Biochemist: The target is a bacterial zinc finger CHC2-type domain-containing protein: MAGYSPALLDEIRTGIDLVDLIGRFVNLRKAGVNFKGLCPFHSEKTPSFMVNPKKGIFHCFGCGVGGDAFGFLMRQDRLTFPEAVRALAR

The starting antibody Fv, numbered sequentially along each chain, is: VH: QVQLKQSGAELMKPGASVKISCKATGYPIIDYALEWVKQRPGHGLEWIGEILAYSGQGNYNEKFKGKATLTADTSSNTAYMQLSSLTSEDSAVYYCARAGLHKKGPKRDPGMAFWGQGTSVTVSS VL: DIQLTQSPASLSASVGETVTITCRASGNINNKLAWYQQKQGKSPQLLVYNANTLEDGVPSRFSGSGSGTQYSLKINSLQPEDFGNYYCQHSKSFPFTFGGGTKLELK

Backbone model:
Amino acid sequence: MAGYSPALLDEIRTGIDLVDLIGRFVNLRKAGVNFKGLCPFHSEKTPSFMVNPKKGIFHCFGCGVGGDAFGFLMRQDRLTFPEAVRALAR
Amino acid sequence: QVQLKQSGAELMKPGASVKISCKATGYPIIDYALEWVKQRPGHGLEWIGEILAYSGQGNYNEKFKGKATLTADTSSNTAYMQLSSLTSEDSAVYYCARAGLHKKGPKRDPGMAFWGQGTSVTVSS
Amino acid sequence: DIQLTQSPASLSASVGETVTITCRASGNINNKLAWYQQKQGKSPQLLVYNANTLEDGVPSRFSGSGSGTQYSLKINSLQPEDFGNYYCQHSKSFPFTFGGGTKLELK
């Protein structure tokens, strides 16, 4: 299988500050346990894009997109999964 | 030589469920999102959603939430779409498709370069 | 949802003619647009992605252009194999909607 072990993926995920990663593309503001901003994946005027740094996930209540750091890069930079893994592994 | 091979035609009764398979060869499905598309006669093409095999995350067109369920099995290199509570409106050809090769730089949206042969679903009235 | 309006819905043309099909988006899609050809009974085939990048193996008589909300597919010097249906699709945001299609027929 050309994939990666669950343990390796989890190590990469826990080493990533998701707010810092997404904050390079989205102006995020703290909103309780989450961070909130305008979705980079659809057009909106009212922030509905949420980042939960503790869970390491994002979700947009406007368009329904969600995922972890790998999914964010795959969507934002149009990367394949192996490319996203390499990018986040540094 | 990327290929997407879909399961065969289905003749179904209203209210039943059907599961369509899309077996990939030439690449591991964990590497790419796999897209699903509906084509009814006279209605063109509709994007149903995509499955990210690495996580099992599905992203759906709101129109198809509750109707379609997308899954993937990385050990068999096969993606699936289940359609529930079938009606005559679900009679269509269904395609799976995958994006082309990524290149760095401004050409990062490669379109759906690889398509399955389609699966015809007919729901009797 | 971003809607794509293709025009014309159908078009008759002769071999050797040049035709243009348009695709208008209800919002800016930042060149995240693809064009597909579908012949009767076959799967769609990718022609153009990123609005203006020709897919490998597609004849150079096909070209895409446009930006923002307005895009076009141009086919120079039509060949017999070019008749069929054409669709645009955006990938700006979910859902990745298709245009309504253009049927290109031999006059």
């Amino acid at each position: 299988m050309a994939g990666y072990s669950p343990a390796l993926l989890d190590e990469i995920r826990t080493g990533i500050d998701l707010v810092d990663l997404i904050g390079r593309f989205v102006n995020l503001r703290k909103a309780g346990v989450n961070f909130k901003g305008l979705c980079p994946f659809h057009s909106e005027k009212t922030p509905s894009f949420m980042v939960n740094p503790k869970k390491g996930i994002f979700h947009c209540f406007g368009c329904g997109v969600g995922g972890d750091a790998f999914g964010f890069l795959m969507r934002q930079d149009r990367l394949t999964f192996p490319e996203a893994v390499r990018a986040l592994a540094r | 030589q990327v290929q997407l091979k879909q399961s065969g035609a289905e003749l179904m009764k209203p209210g039943a469920s059907v599961k369509i398979s899309c077996k990939a060869t030439g690449y591991p499905i964990i590497d790419y999102a796999l897209e699903w598309v509906k084509q009814r006669p006279g209605h063109g093409l509709e994007w149903i959603g995509e499955i990210l095999a690495y996580s099992g995350q599905g992203n759906y067109n709101e129109k198809f939430k509750g109707k379609a369920t997308l899954t993937a099995d990385t050990s068999s290199n096969t993606a699936y779409m289940q359609l529930s509570s079938l009606t005559s409106e679900d009679s269509a050809v269904y395609y799976c498709a995958r994006a082309g090769l990524h290149k760095k730089g401004p050409k990062r949206d490669p379109g759906m370069a690889f398509w399955g042969q389609g699966t015809s679903v007919t729901v009797s009235s | 949802d971003i809607q794509l309006t293709q025009s014309p819905a159908s078009l008759s043309a002769s071999v050797g003619e040049t035709v243009t099909i348009t695709c208008r988006a209800s919002g800016n899609i930042n060149n995240k647009l693809a064009w597909y050809q579908q012949k009767q009974g076959k799967s769609p085939q990718l022609l153009v992605y990123n609005a203006n990048t020709l897919e490998d193996g597609v004849p150079s008589r096909f070209s895409g252009s446009g930006s923002g909300t307005q895009y076009s597919l141009k086919i120079n010097s039509l060949q017999p194999e070019d008749f069929g249906n054409y669709y645009c699709q955006h990938s700006k945001s979910f859902p990745f909607t298709f245009g309504g299609g253009t049927k290109l027929e031999l006059k």

Structural biologist: Every structure and outcome here is a computed prediction, untested by experiment.

Biochemist: What does VH Y32G, in CDR-H1, do in the first round?

Structural biologist: Predicted affinity decreases. The Tyr32 ring rests against the target's Thr80, whereas glycine only grazes the target's Met74. The antibody shifts, and VH Ile30 and Asp31 lose their packing on the target's Phe81 and Pro82. The ring probably helps seat this loop.

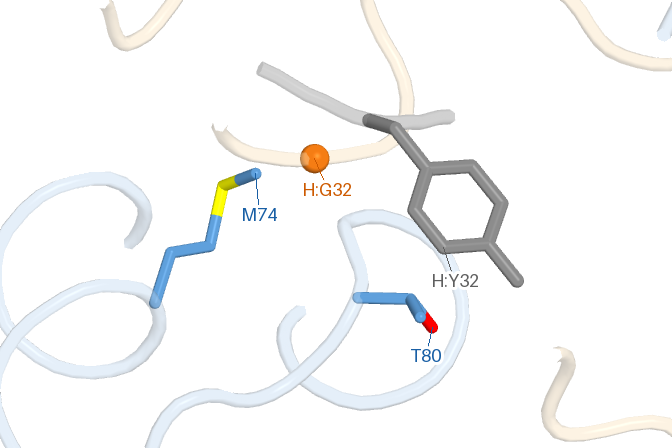
VH Y32G near the target's Met74 and Thr80, with the old side chain gray, the new one orange and target residues blue. The close-ups each come from a single predicted structure, whose polar contacts are dashed; the text follows the consensus of the predictions, so the two can differ.

Biochemist: And VL F94Y, in CDR-L3?

Structural biologist: That is a far better predicted binder, and becomes the best design so far. Tyrosine keeps phenylalanine's packing on the target's Val65 and Arg75, adds a hydrogen bond to Arg75, and meets the target's Phe41 through packing and a backbone hydrogen bond. Elsewhere, VH Glu35 gains a salt bridge to Arg75. A ring with a polar tip seems well suited to this partly hydrophobic, partly charged patch.

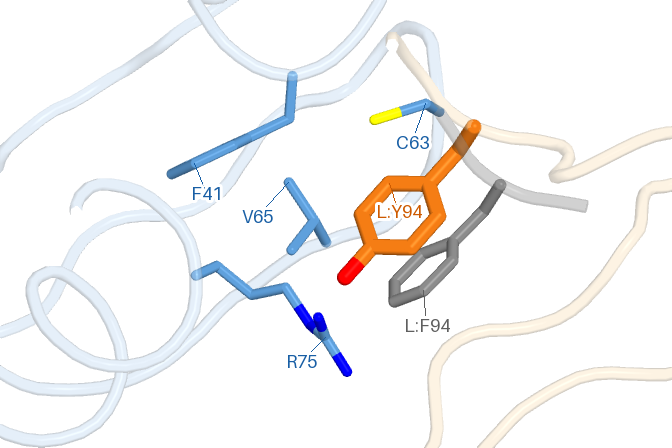
VL F94Y with the target's Phe41, Val65 and Arg75.

Biochemist: With VL Tyr94 carried forward, what about VH Y32F?

Structural biologist: Predicted affinity is essentially unchanged, so tyrosine stays. Both rings lie against the target's Thr80, suggesting that the hydroxyl matters little here.

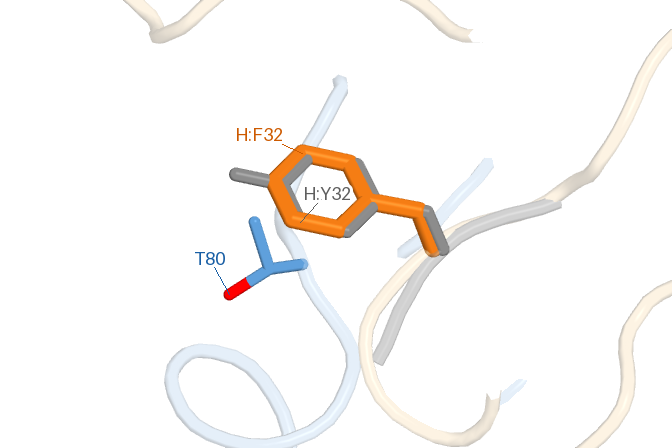
VH Y32F beside the target's Thr80.

Biochemist: Next door, how does VH D31F fare?

Structural biologist: Predicted affinity decreases sharply. Yet phenylalanine, like aspartate, makes a backbone hydrogen bond with the target's Phe81 and packs against its Pro82, so the contacts don't explain the drop.

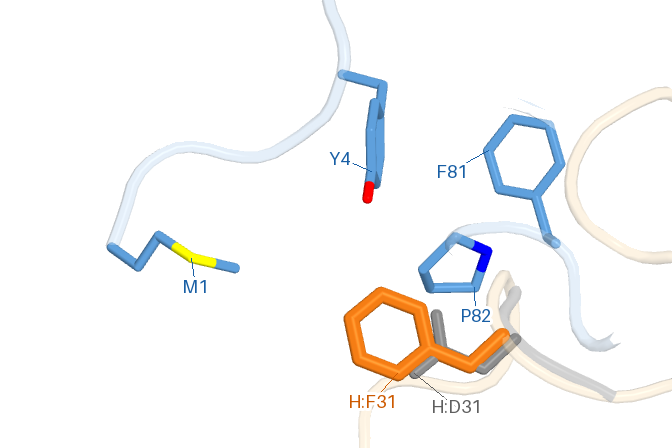
VH D31F with the target's Phe81 and Pro82.

Biochemist: What happens with VH Y32I?

Structural biologist: It is a poorer predicted binder. Isoleucine loses the contact with the target's Thr80 and finds no lasting replacement, while the salt bridge from VH Glu35 to the target's Arg75 disappears. Hydrophobicity alone seems insufficient: both aromatic rings reach Thr80, but glycine and isoleucine do not.

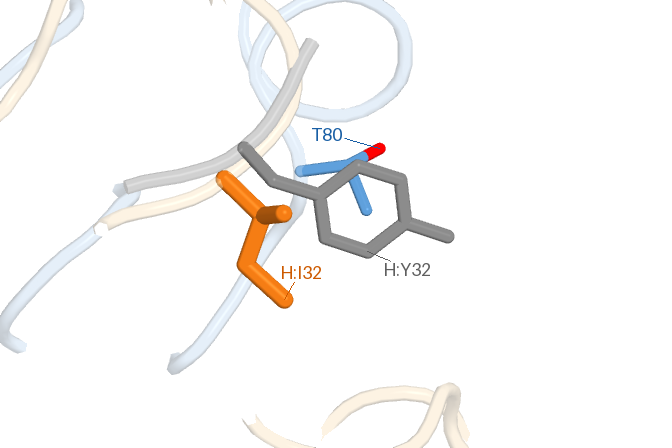
VH Y32I near the target's Thr80.

Biochemist: The next round combines VH I30T+Q57S+P110S, one edit in each VH CDR. What results?

Structural biologist: Predicted affinity increases, making this the best design so far. VH Gln57 only packs against the target's Gly66, whereas serine hydrogen-bonds to that backbone and to the target's Arg75. VH position 30 trades the target's Phe81 for its Met1, and VH Ser110 brushes the target's Arg78, where proline has no steady contact. VH Asn59 also gains a hydrogen bond to the target's Val65 backbone, although salt bridges from VH Glu35 and Asp109 are lost. The new hydrogen bonds may help, but no single edit can take the credit.

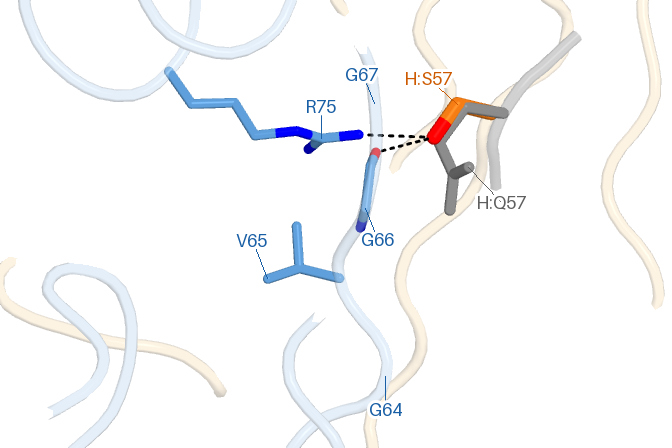
VH Q57S with the target's Val65, Gly66 and Arg75.

Biochemist: Keeping those three, what does VH A33I do in CDR-H1?

Structural biologist: It gives a better predicted binder, which takes over as the best design so far. Alanine makes no consistent contact, but isoleucine reaches Met74 on a target helix, and VH Leu52 now packs against the target's Gly71. The larger hydrophobic side chain probably fills space that alanine leaves empty.

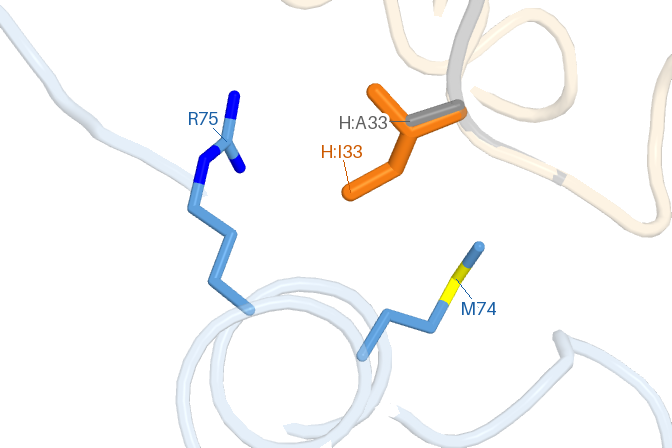
VH A33I with the target's Met74 and Arg75.

Biochemist: On that background, what about the reversion VL Y94F?

Structural biologist: Predicted affinity decreases. Phenylalanine preserves the packing on the target's Phe41 and Val65 and the backbone bond with Phe41, but cannot hydrogen-bond to the target's Arg75. That points to a real contribution from the hydroxyl, in contrast to VH Tyr32.

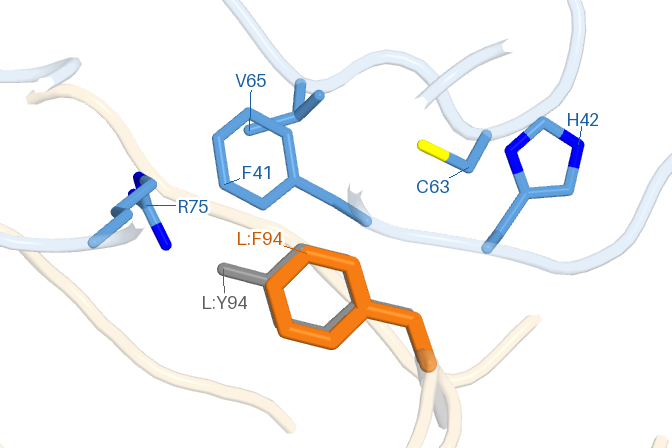
VL Y94F with the target's Phe41, Val65 and Arg75.

Biochemist: How about VH T30W+Y54I together with VL N50Q?

Structural biologist: The combination is a much poorer predicted binder. VH Tyr54, in CDR-H2, packs against the target's Asp68, Phe70, Gly71, Met74 and Phe81, hydrogen-bonding to Asp68 and the Gly71 backbone. Isoleucine keeps only Phe81 and picks up the target's Met1. VH Trp30 packs on the target's Ala2, which threonine only skims, and VL position 50 makes no stable contact either way. Losing Tyr54 is a plausible cause, but this round cannot separate the edits.

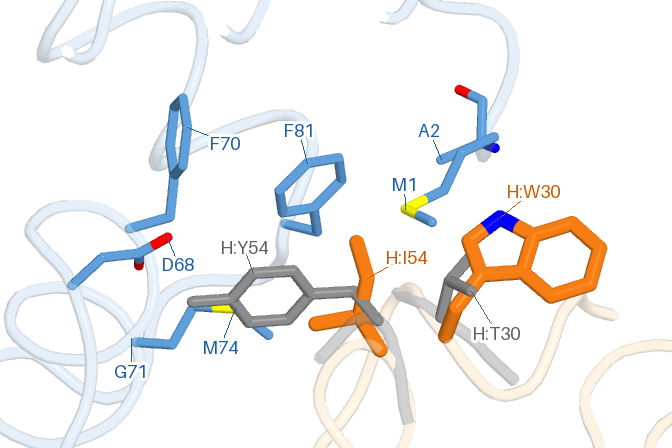
VH T30W+Y54I with the target's Ala2, Asp68, Phe70, Gly71, Met74 and Phe81.

Biochemist: And VH I33V with VL K32Y+S91D?

Structural biologist: Predicted affinity decreases. The shorter VH Val33 hardly reaches the target's Met74, and VL position 32, in CDR-L1, stays out of steady contact. VL Asp91, in CDR-L3, forms a salt bridge to the target's Arg78 that serine lacks. However, VH Arg108 loses its bridge to the target's Glu83 and sits close to Arg78, positive charge against positive charge. These costs may outweigh the new bridge, though the blame cannot be assigned to one edit.

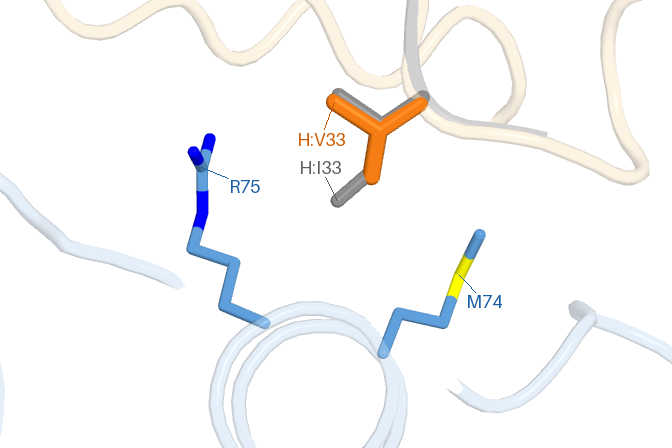
VH I33V with the target's Met74 and Arg75.

Biochemist: What does VH D31M give?

Structural biologist: A poorer predicted binder. The backbone bond to the target's Phe81 and the packing on its Pro82 persist, so again the contacts offer no explanation. Both methionine and phenylalanine are larger and uncharged, so aspartate's size or charge may matter.

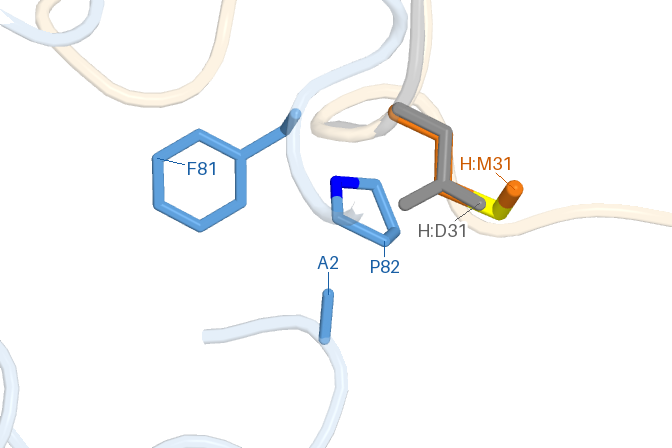
VH D31M with the target's Phe81 and Pro82.

Biochemist: What about VH Y54S alone?

Structural biologist: Predicted affinity decreases. Serine retains only the packing on the target's Phe81, losing the other packing and both hydrogen bonds. It has a hydroxyl, but presumably needs the ring's reach to deliver it to the target's Asp68. This single edit supports the suspected importance of Tyr54.

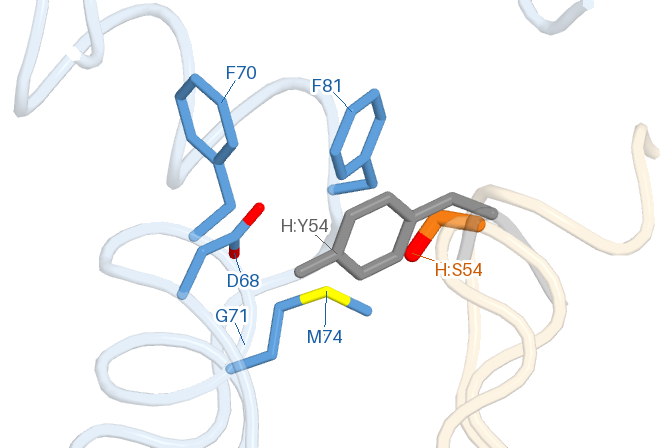
VH Y54S with the target's Asp68, Phe70, Gly71, Met74 and Phe81.

Biochemist: And VH S57N, in the same loop?

Structural biologist: It is a comparable predicted binder, so serine remains. Both small polar residues hydrogen-bond to the target's Gly66 backbone. VH Asp109 regains its salt bridge to the target's Arg78, with no evident benefit.

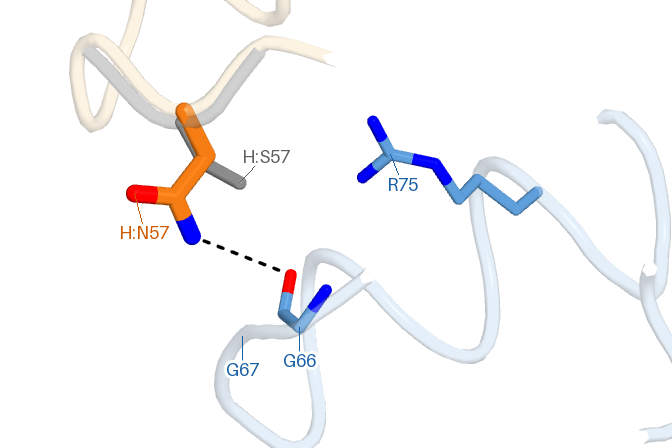
VH S57N with the target's Gly66 and Arg75.

Biochemist: How does VL Y94A do?

Structural biologist: Predicted affinity decreases steeply. Alanine only grazes the target's Phe41 and His42, giving up tyrosine's packing and hydrogen bonds. VL Ser93 also loses the target's His42, and VH Asn59 its bond to the target's Val65, suggesting that the ring supports neighboring contacts.

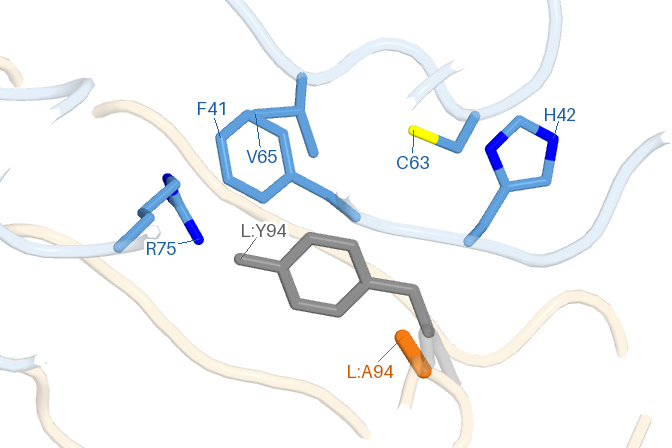
VL Y94A with the target's Phe41, His42, Val65 and Arg75.

Biochemist: And VL Y94V?

Structural biologist: This too is a far poorer predicted binder. Valine keeps the packing and backbone bond with the target's Phe41, but misses its Val65 and Arg75, and the same neighboring contacts vanish. Holding Phe41 is apparently not enough without a ring that spans the patch.

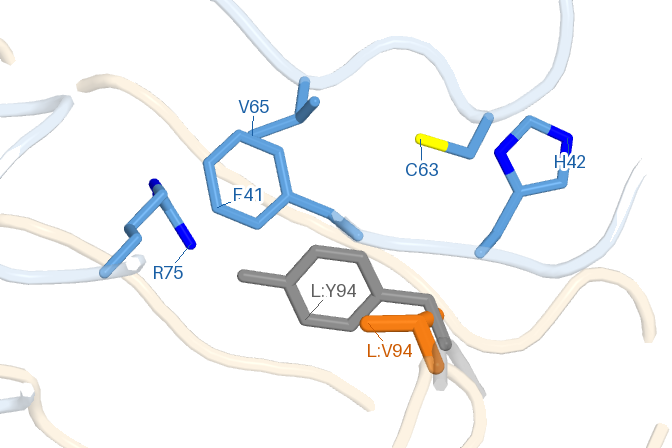
VL Y94V with the target's Phe41, Val65 and Arg75.

Biochemist: Which design is best overall?

Structural biologist: The one carrying VH I30T+A33I+Q57S+P110S and VL F94Y. It is a far better predicted binder than the start, with a confidently modelled interface. Its sequence is: VH: QVQLKQSGAELMKPGASVKISCKATGYPITDYILEWVKQRPGHGLEWIGEILAYSGSGNYNEKFKGKATLTADTSSNTAYMQLSSLTSEDSAVYYCARAGLHKKGPKRDSGMAFWGQGTSVTVSS VL: DIQLTQSPASLSASVGETVTITCRASGNINNKLAWYQQKQGKSPQLLVYNANTLEDGVPSRFSGSGSGTQYSLKINSLQPEDFGNYYCQHSKSYPFTFGGGTKLELK

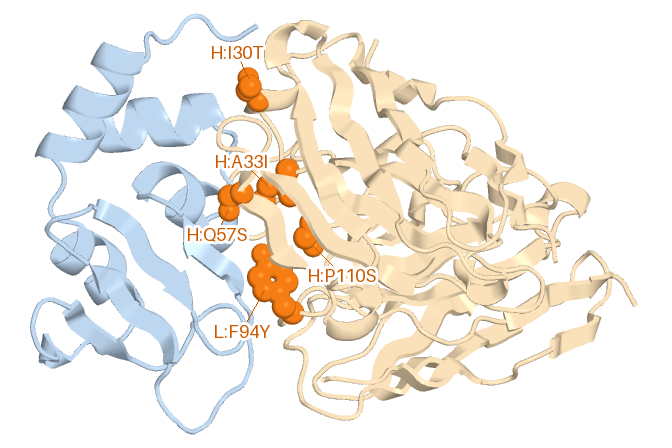
The final complex, with the target pale blue, the antibody pale orange and side chains that differ from the start as orange spheres.

Biochemist: So what does this target want from a binder?

Structural biologist: The predictions favor two tyrosines that both pack and hydrogen-bond: VL Tyr94 at the target's Phe41, Val65 and Arg75, and VH Tyr54 at its Asp68 and the helical surface around Gly71, Met74 and Phe81. They also favor isoleucine at VH 33 against Met74, either tyrosine or phenylalanine at VH 32 against Thr80, and aspartate at VH 31. Serine and asparagine serve about equally at VH 57, beside the target's Gly66 backbone.

They argue against replacing those rings with small or aliphatic side chains, removing the VL Tyr94 hydroxyl, or putting large hydrophobic residues at VH 31. An added salt bridge to the target's Arg78 does not guarantee higher predicted affinity.